The target is ribosome-binding factor A from Actinomycetota.

Target sequence: METARTRKVGELIKEEISEIIQKEIKDPRIGFVTITGVDVTPGLRFAHVFISVLGNKKQKESTLKGLQSSSGFLRKELSKRIRLKYFPELKFEFDPSIEAGRRIDKIIRKLHKHEEKRDKKTK

Starting nanobody, numbered sequentially along its chain: EVQLVESGGGLVQPGGSLRLSCAASDYTISLYDMGWYRQAPGKGREFVAAINIKGKILYADSVKGRFTISRDNSKNTVYLQMNSLRAEDTAVYYCAAQRGLLRPFDYWGQGTQVTVSS

Computed backbone of the complex, before any changes:
């Protein structure tokens, strides 16, 4: 299912897409997003970009719409940085394995000691 | 290393106002998403407000309309203007910073106490 090549492409997309979103996307719907993973399908047809978004349900949905509406631009910019014969189409999705609020809250509660330790935090 | 220092906390009566400041060293705040969190005694730390590098702002519902986050790049400082304060706003307020989209807020200040009491 996943190969070394698809895994490597996914890692490259994850790193590069973060920079492009921050620096070049002007869509006001995009709020506070974390890219939690990128899964690339065999044959490099699709890249599933998983996200976690800070905010309420409406703000999370607004961010997803902004990223999805920017997918063509993002694919074009990524293809300049990652040379492939065919660059996968981007699909943005909420990370189903994370209710990020719960884990973020745990980390934040303990973070005052961050120079000594790090802890996970949820909502 | 990023260092964040909060100031402006104190004792205030209900309905009053305070302005918190968060000064940054070793970096330019315009390159970071900045946020405020608070922790009341016996409770978990909760999100209050954030401003990203493009100026988009997010507030927790409990403070919307009463608190205003802003950034002054010339002073390398982020502010939290807190109006119409209530007893439930009593907490230690923390400034936080995040660079990039791969890690959630991972830089934190030591906090400043806000107490709303008659």
């Amino acid at each position: 299912m996943e190969t070394a090549r698809t895994r490597k492409v996914g890692e490259l997309i994850k790193e590069e897409i973060s920079e492009i979103i921050q620096k070049e996307i002007k869509d006001p719907r995009i709020g506070f997003v974390t890219i939690t993973g990128v899964d690339v399908t065999p044959g490099l047809r699709f890249a599933h970009v998983f996200i976690s978004v800070l905010g309420n349900k409406k703000q999370k949905e607004s961010t997803l719409k902004g990223l999805q509406s920017s997918s063509g631009f993002l694919r074009k910019e990524l293809s300049k940085r990652i040379r492939l014969k065919y660059f996968p189409e981007l699909k943005f999705e909420f990370d189903p394995s994370i209710e990020a609020g719960r884990r973020i809250d745990k980390i934040i509660r303990k973070l005052h000691k961050h120079e000594e330790k790090r802890d996970k935090k949820t909502k | 290393e990023v260092q964040l220092v909060e100031s402006g906390g104190g004792l205030v009566q209900p309905g009053g106002s305070l302005r918190l400041s968060c000064a940054a060293s070793d970096y330019t705040i315009s390159l970071y998403d900045m946020g405020w969190y608070r922790q009341a005694p016996g409770k978990g730390r909760e999100f209050v407000a954030a401003i990203n590098i493009k100026g988009k702002i997010l507030y927790a519902d409990s403070v919307k309309g009463r608190f205003t986050i802003s950034r002054d790049n010339s002073k390398n400082t982020v502010y939290l203007q807190m109006n119409s304060l209530r007893a439930e706003d009593t907490a230690v307020y923390y400034c936080a910073a995040q660079r990039g989209l791969l890690r959630p807020f991972d830089y934190w200040g030591q906090g400043t106490q806000v107490t709303v009491s008659s």

Nothing here was measured in a laboratory: all structures and outcomes are computed predictions.

Q: What happens with phenylalanine in place of Leu101 and aspartate in place of Leu102, in the binder's CDR3 loop?

A: The pair is predicted to diminish binding. Neither design can be placed reliably on the target, so contacts cannot tell us whether the added ring or the added charge matters. The starting design remains the incumbent, the best so far.

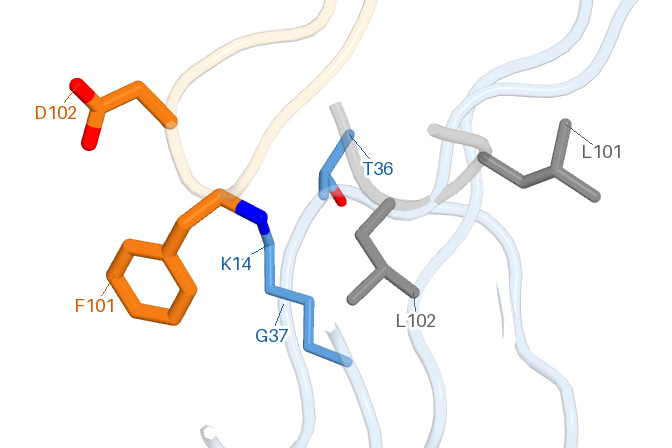
Phenylalanine and aspartate in place of Leu101 and Leu102, with the old binder laid onto the new pose, old side chains gray, new ones orange, and target Lys14, Thr36 and Gly37 blue. In every panel, a dashed line is a polar contact in that particular model; the text goes by what most predictions agree on, which may be fewer bonds.

Q: How about aspartate in place of Ile53 and arginine in place of Lys56, in CDR2?

A: This variant comes out behind in the prediction. One substitution turns a hydrophobic side chain acidic and the other preserves a positive charge, but no dependable pose shows what either meets.

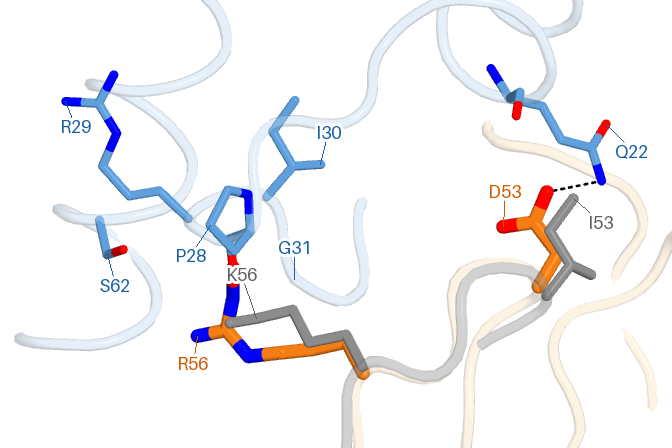
Aspartate and arginine in place of Ile53 and Lys56, with target residues including Gln22, Pro28 and Gly31.

Q: What does glycine in place of Arg103 do in CDR3?

A: It is expected to make a weaker binder. Glycine removes a long, charged side chain and frees the backbone, though the pose is too uncertain to blame either effect.

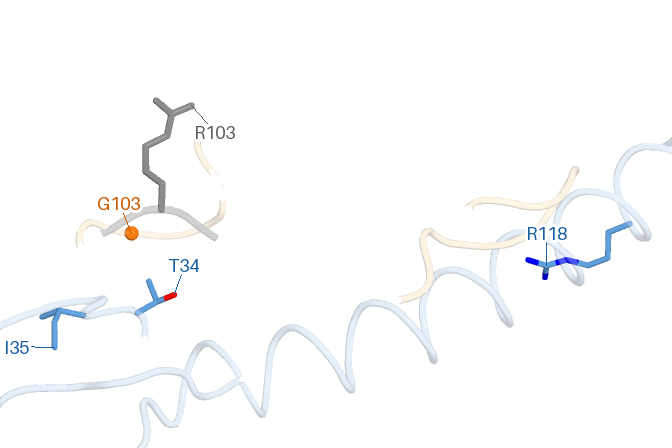
Glycine in place of binder Arg103, with target Thr34, Ile35 and Arg118.

Q: And methionine in place of Asp33 in CDR1, with tyrosine in place of Lys54 in CDR2?

A: The prediction is about level, so the incumbent stays. Two charges give way to more hydrophobic groups, yet the binder still finds no settled position.

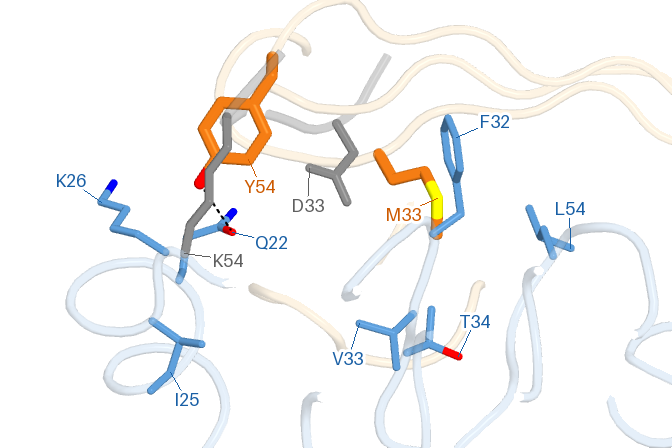
Methionine and tyrosine in place of Asp33 and Lys54, with target residues including Gln22, Ile25 and Phe32.

Q: Suppose tyrosine in place of Lys54 comes with threonine in place of Asn52, also in CDR2?

A: That combination is inferior by the score. The branched threonine may be the cost, but the tyrosine had a different partner before, and no trustworthy contacts decide the matter.

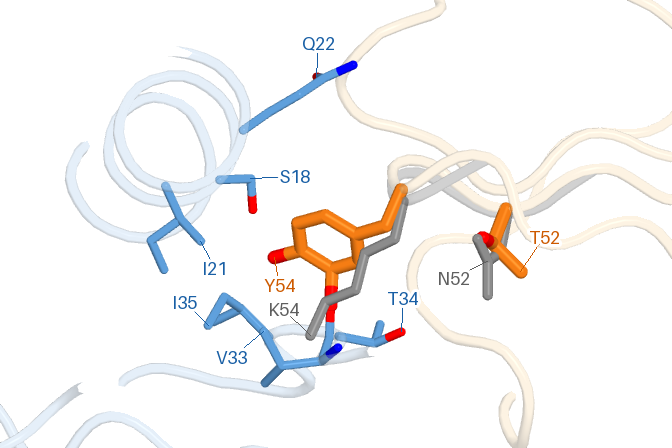
Threonine and tyrosine in place of Asn52 and Lys54, the old binder overlaid on the new pose, with target residues including Ile21, Gln22 and Val33.

Q: What about threonine in place of Arg103 in CDR3?

A: Predicted binding is essentially unchanged, and the incumbent stands. The pose remains unclear, but the result suggests that glycine's earlier cost involved something other than losing the charge.

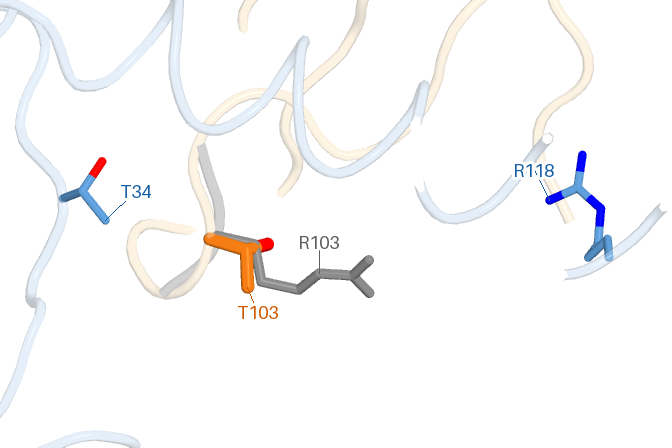
Threonine in place of binder Arg103, with target Thr34 and Arg118.

Q: What follows from serine in place of Asp33, tryptophan in place of Leu58 and leucine in place of Phe105, one in each CDR?

A: The variant is predicted to bind more weakly. It removes a charge, enlarges one hydrophobic side chain and shrinks another. Without a reliable pose, these effects cannot be untangled.

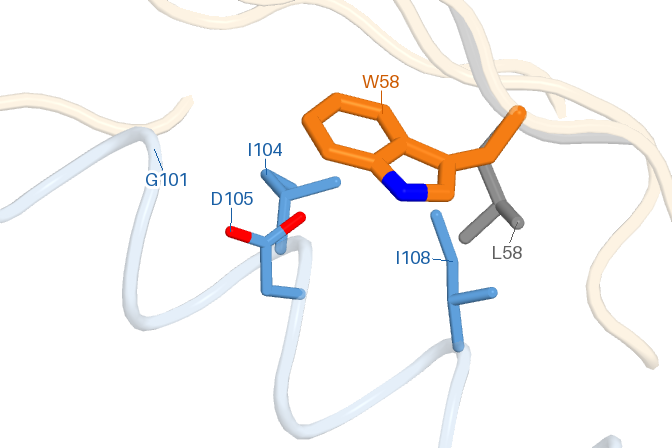
Tryptophan in place of Leu58, the old binder overlaid on the new pose, with target Gly101, Ile104, Asp105 and Ile108.

Q: How does tyrosine in place of Ile51 fare in CDR2?

A: It is predicted to diminish binding. This position usually faces into a nanobody's own fold, where a larger ring might disturb the loop. That is conjecture, since the complex is again uncertain.

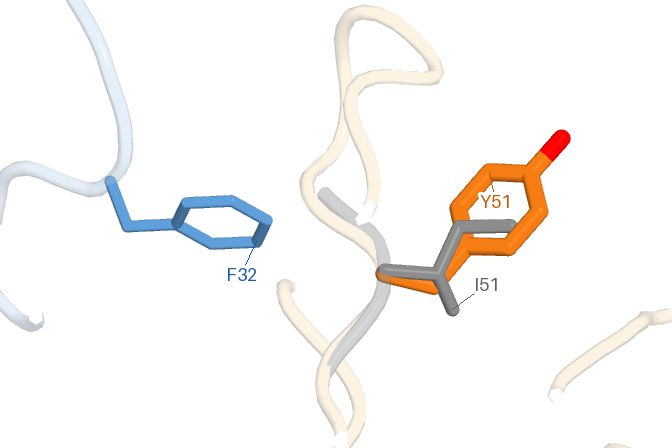
Tyrosine in place of Ile51, the old binder overlaid on the new pose, with target Phe32.

Q: How does leucine in place of Tyr32 fare in CDR1?

A: It comes out ahead in the prediction and becomes the incumbent. There is now a pose to interpret, although binder Leu32 makes no consistent contact with the target. The gain may be indirect, with the smaller side chain letting neighbouring loops settle differently.

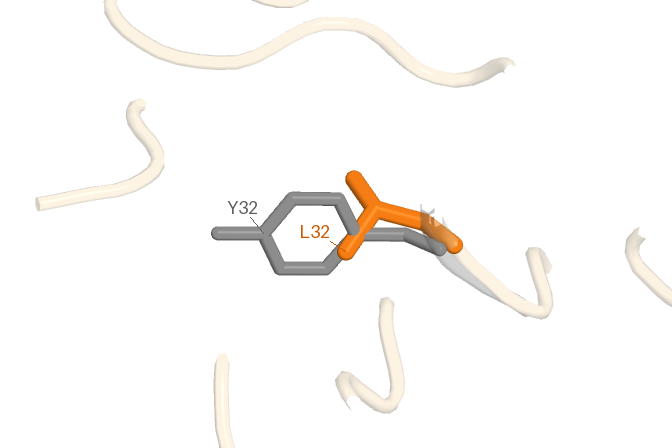
Leucine in place of Tyr32, with no target residue near enough to draw.

Q: What if CDR2 carries serine in place of Lys54?

A: The score hardly moves, and lysine is kept. It donates hydrogen bonds to the backbone of target Ile21 and Ile25, whereas the short serine only grazes Ile25 in a shifted pose. Those bonds apparently add little, perhaps because water competes well for exposed polar groups.

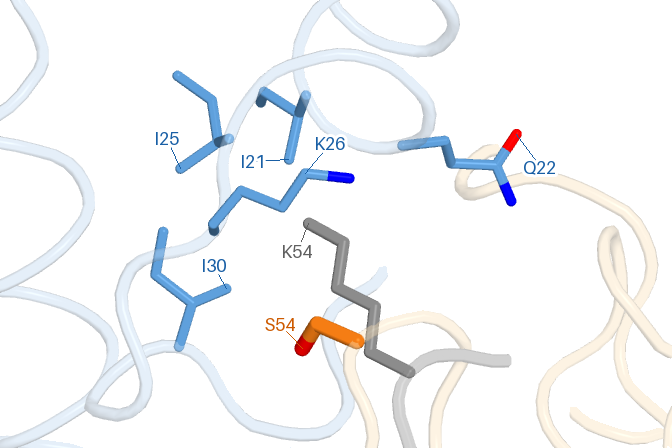
Serine in place of Lys54, with target residues including Ile21, Gln22 and Ile25.

Q: And glycine in place of Ala50, at the start of CDR2?

A: This too is a draw in the prediction, so alanine stays. Its methyl group rests against target Phe32, a contact glycine mostly loses. As the pose shifts, binder Asn52 gains a hydrogen bond to the backbone of target Gly31 and binder Phe105 meets target Phe32, which may compensate.

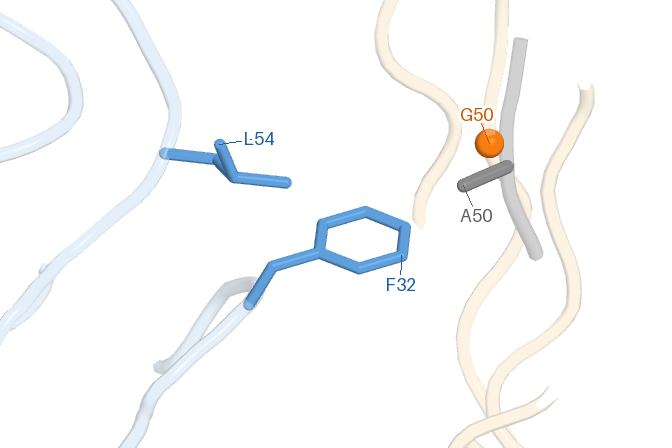
Glycine in place of Ala50, with target Phe32 and Leu54.

Q: What comes of isoleucine in place of Leu31 in CDR1 and arginine in place of Gln98 in CDR3?

A: Together they are predicted to boost binding greatly, and both are carried forward. Binder position 31 has no lasting target contact before or after. Gln98 hydrogen-bonds to target Thr34, and arginine keeps that partner while also bonding to the backbone of target Val33. The pose shifts, bringing binder Lys54 against target Lys23.

Arginine's reach and multiple donors suit an available backbone carbonyl on a strand. It is the likelier source of the gain, although neither substitution is tested alone.

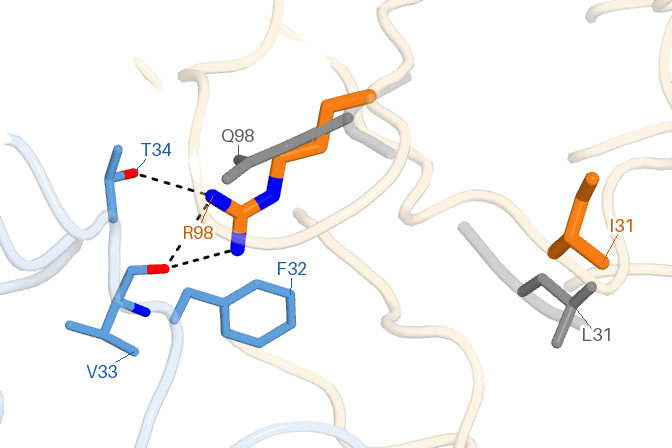
Isoleucine and arginine in place of Leu31 and Gln98, with target Phe32, Val33 and Thr34.

Q: What about phenylalanine in place of Tyr59 in CDR2 and isoleucine in place of Leu101 in CDR3?

A: This variant is predicted to bind more tightly and takes over as the incumbent. Either ring at binder position 59 merely brushes target Gln59. Leu101 lies against Ser18, Ile21 and Gln22 on a target helix, while its backbone hydrogen-bonds to that of target Ile35.

Isoleucine preserves all this and adds packing against Val33 and Ile35 on the target strand. Branching nearer the backbone plausibly fits the space between helix and strand better, though a contribution from Phe59 cannot be excluded.

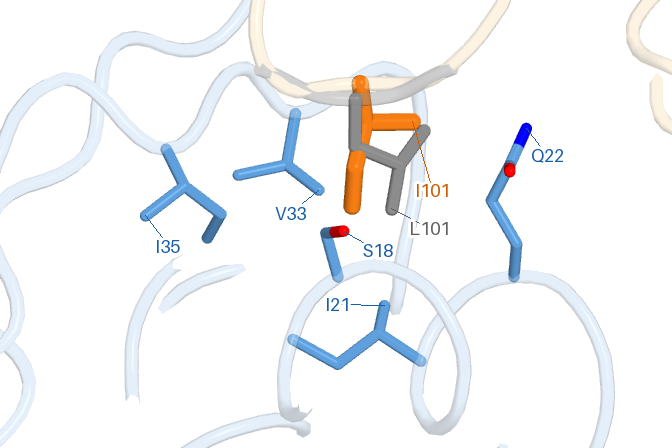
Isoleucine in place of Leu101, with target Ser18, Ile21, Gln22, Val33 and Ile35.

Q: What happens with threonine in place of both Ile57 in CDR2 and Arg103 in CDR3?

A: Expected binding stays about the same, and neither is adopted here. Before and after, position 57 only skims target Phe32 and position 103 only skims target Thr34, which may explain their tolerance of a small polar residue. Binder Leu102 loses its contact with target Glu15 at no evident net cost.

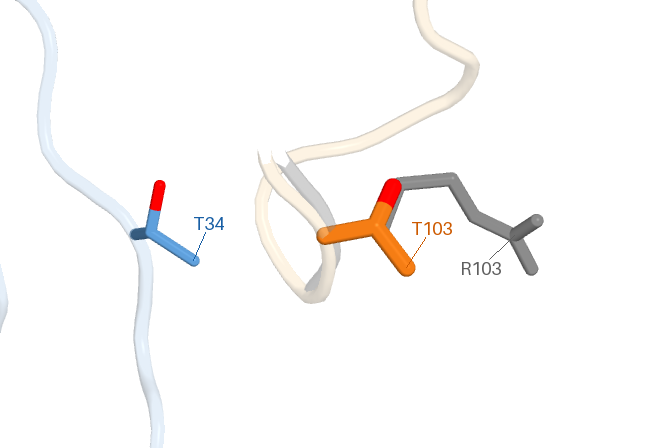
Threonine in place of binder Arg103, beside target Thr34.

Q: Suppose threonine in place of Arg103 comes with asparagine in place of Asp106 in CDR3 and leucine in place of Ile53 in CDR2?

A: The variant is superior by the score, and all three enter the incumbent. The substituted residues' own contacts do not explain why: Leu53 gives up isoleucine's packing against target Gln22, position 103 still just brushes target Thr34, and position 106 has no stable contact in either form.

Elsewhere, binder Leu32 now meets target Gln22, Asp33 rests on target Phe32, and the Ile101 backbone hydrogen-bonds to target Gln22. Binder Lys54 loses its bond to the backbone of target Ile25. Better seating of the neighbours may account for the gain, but no single substitution can take the credit.

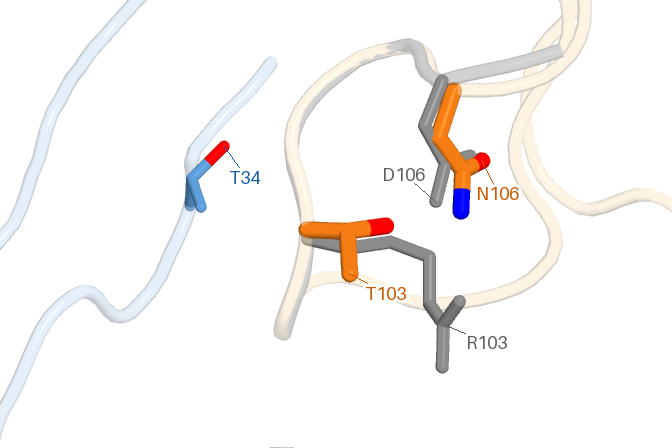
Threonine and asparagine in place of binder Arg103 and Asp106, the old binder overlaid on the new pose, with target Thr34.

Q: What follows from aspartate in place of Leu32 and isoleucine in place of Asp33 in CDR1, with glutamine in place of Pro104 in CDR3?

A: This is expected to be a far weaker binder, so the incumbent holds. Asp32 keeps little of leucine's contact with target Gln22, while Ile33 rests on target Phe32 as aspartate did. Where proline scarcely reached target Thr34, Gln104 packs against it and hydrogen-bonds to both it and target Ser52. Binder Lys54 also gains a bond to the backbone of target Gln22, and Lys56 meets target Phe32.

However, binder Ile101 loses its backbone bond to target Gln22 and its packing on target Val33. A charge at position 32, or the loss of proline's rigidity, may unseat CDR3, though the causes are not separated. Extra hydrogen bonds evidently do not guarantee a better prediction.

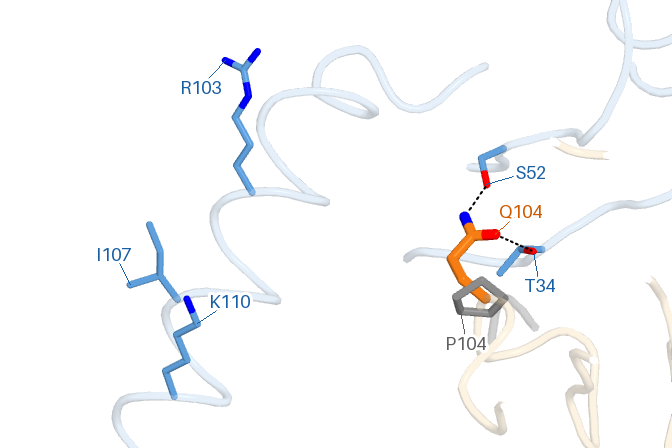
Glutamine in place of binder Pro104, with target residues including Thr34, Ser52 and Ile107.

The best design overall comes out far ahead of the start in the prediction and has a confidently modelled interface. It carries Ile31, Leu32, Leu53, Phe59, Arg98, Ile101, Thr103 and Asn106.

Its sequence: EVQLVESGGGLVQPGGSLRLSCAASDYTISILDMGWYRQAPGKGREFVAAINLKGKILFADSVKGRFTISRDNSKNTVYLQMNSLRAEDTAVYYCAARRGILTPFNYWGQGTQVTVSS

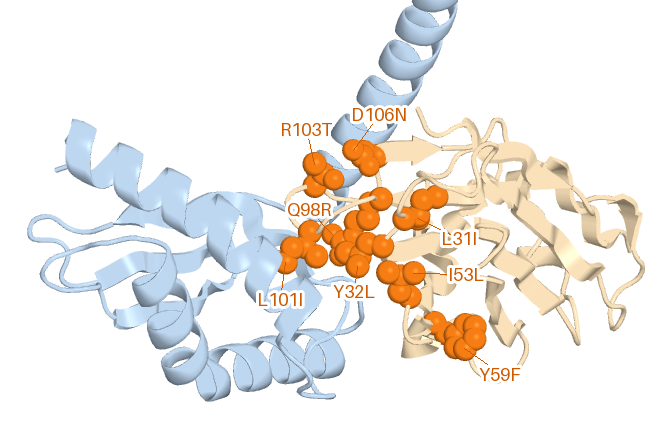
The whole final complex, with the target pale blue, the binder pale orange and side chains that differ from the start as orange spheres.

For this target, the predictions favor a CDR3 that combines hydrophobic packing with hydrogen bonds to the strand backbone. They point to a long donor such as arginine at 98, reaching target Val33 and Thr34, and a branched aliphatic residue such as isoleucine at 101, bridging helix and strand. Beside it, Leu102 covers target Lys14, Ser18 and Ile35. In CDR1, leucine is preferred to tyrosine at 32, the only gain traced to a single substitution.

A second patch centres on target Phe32, surrounded by the binder's compact Asp33, Ala50 and Asn52 and its hydrophobic Leu58. Binder Phe47, Leu58 and Phe105 supply nonpolar surface for target Leu54. Polar links run from binder Lys56 to the backbone of target Pro28 and from binder Asp61 to target Asn56. Most of these preferences are read from the modelled structure and are not tested singly.

Binder positions 54 and 57 appear tolerant, and 103 accepts threonine. In the uncertain starting background, the predictions disfavor glycine at 103, tyrosine at 51, and phenylalanine at 101 paired with aspartate at 102. In the settled complex, they strongly disfavor combining Asp32, Ile33 and Gln104, which suggests keeping Ile101 well seated before adding hydrogen bonds around it.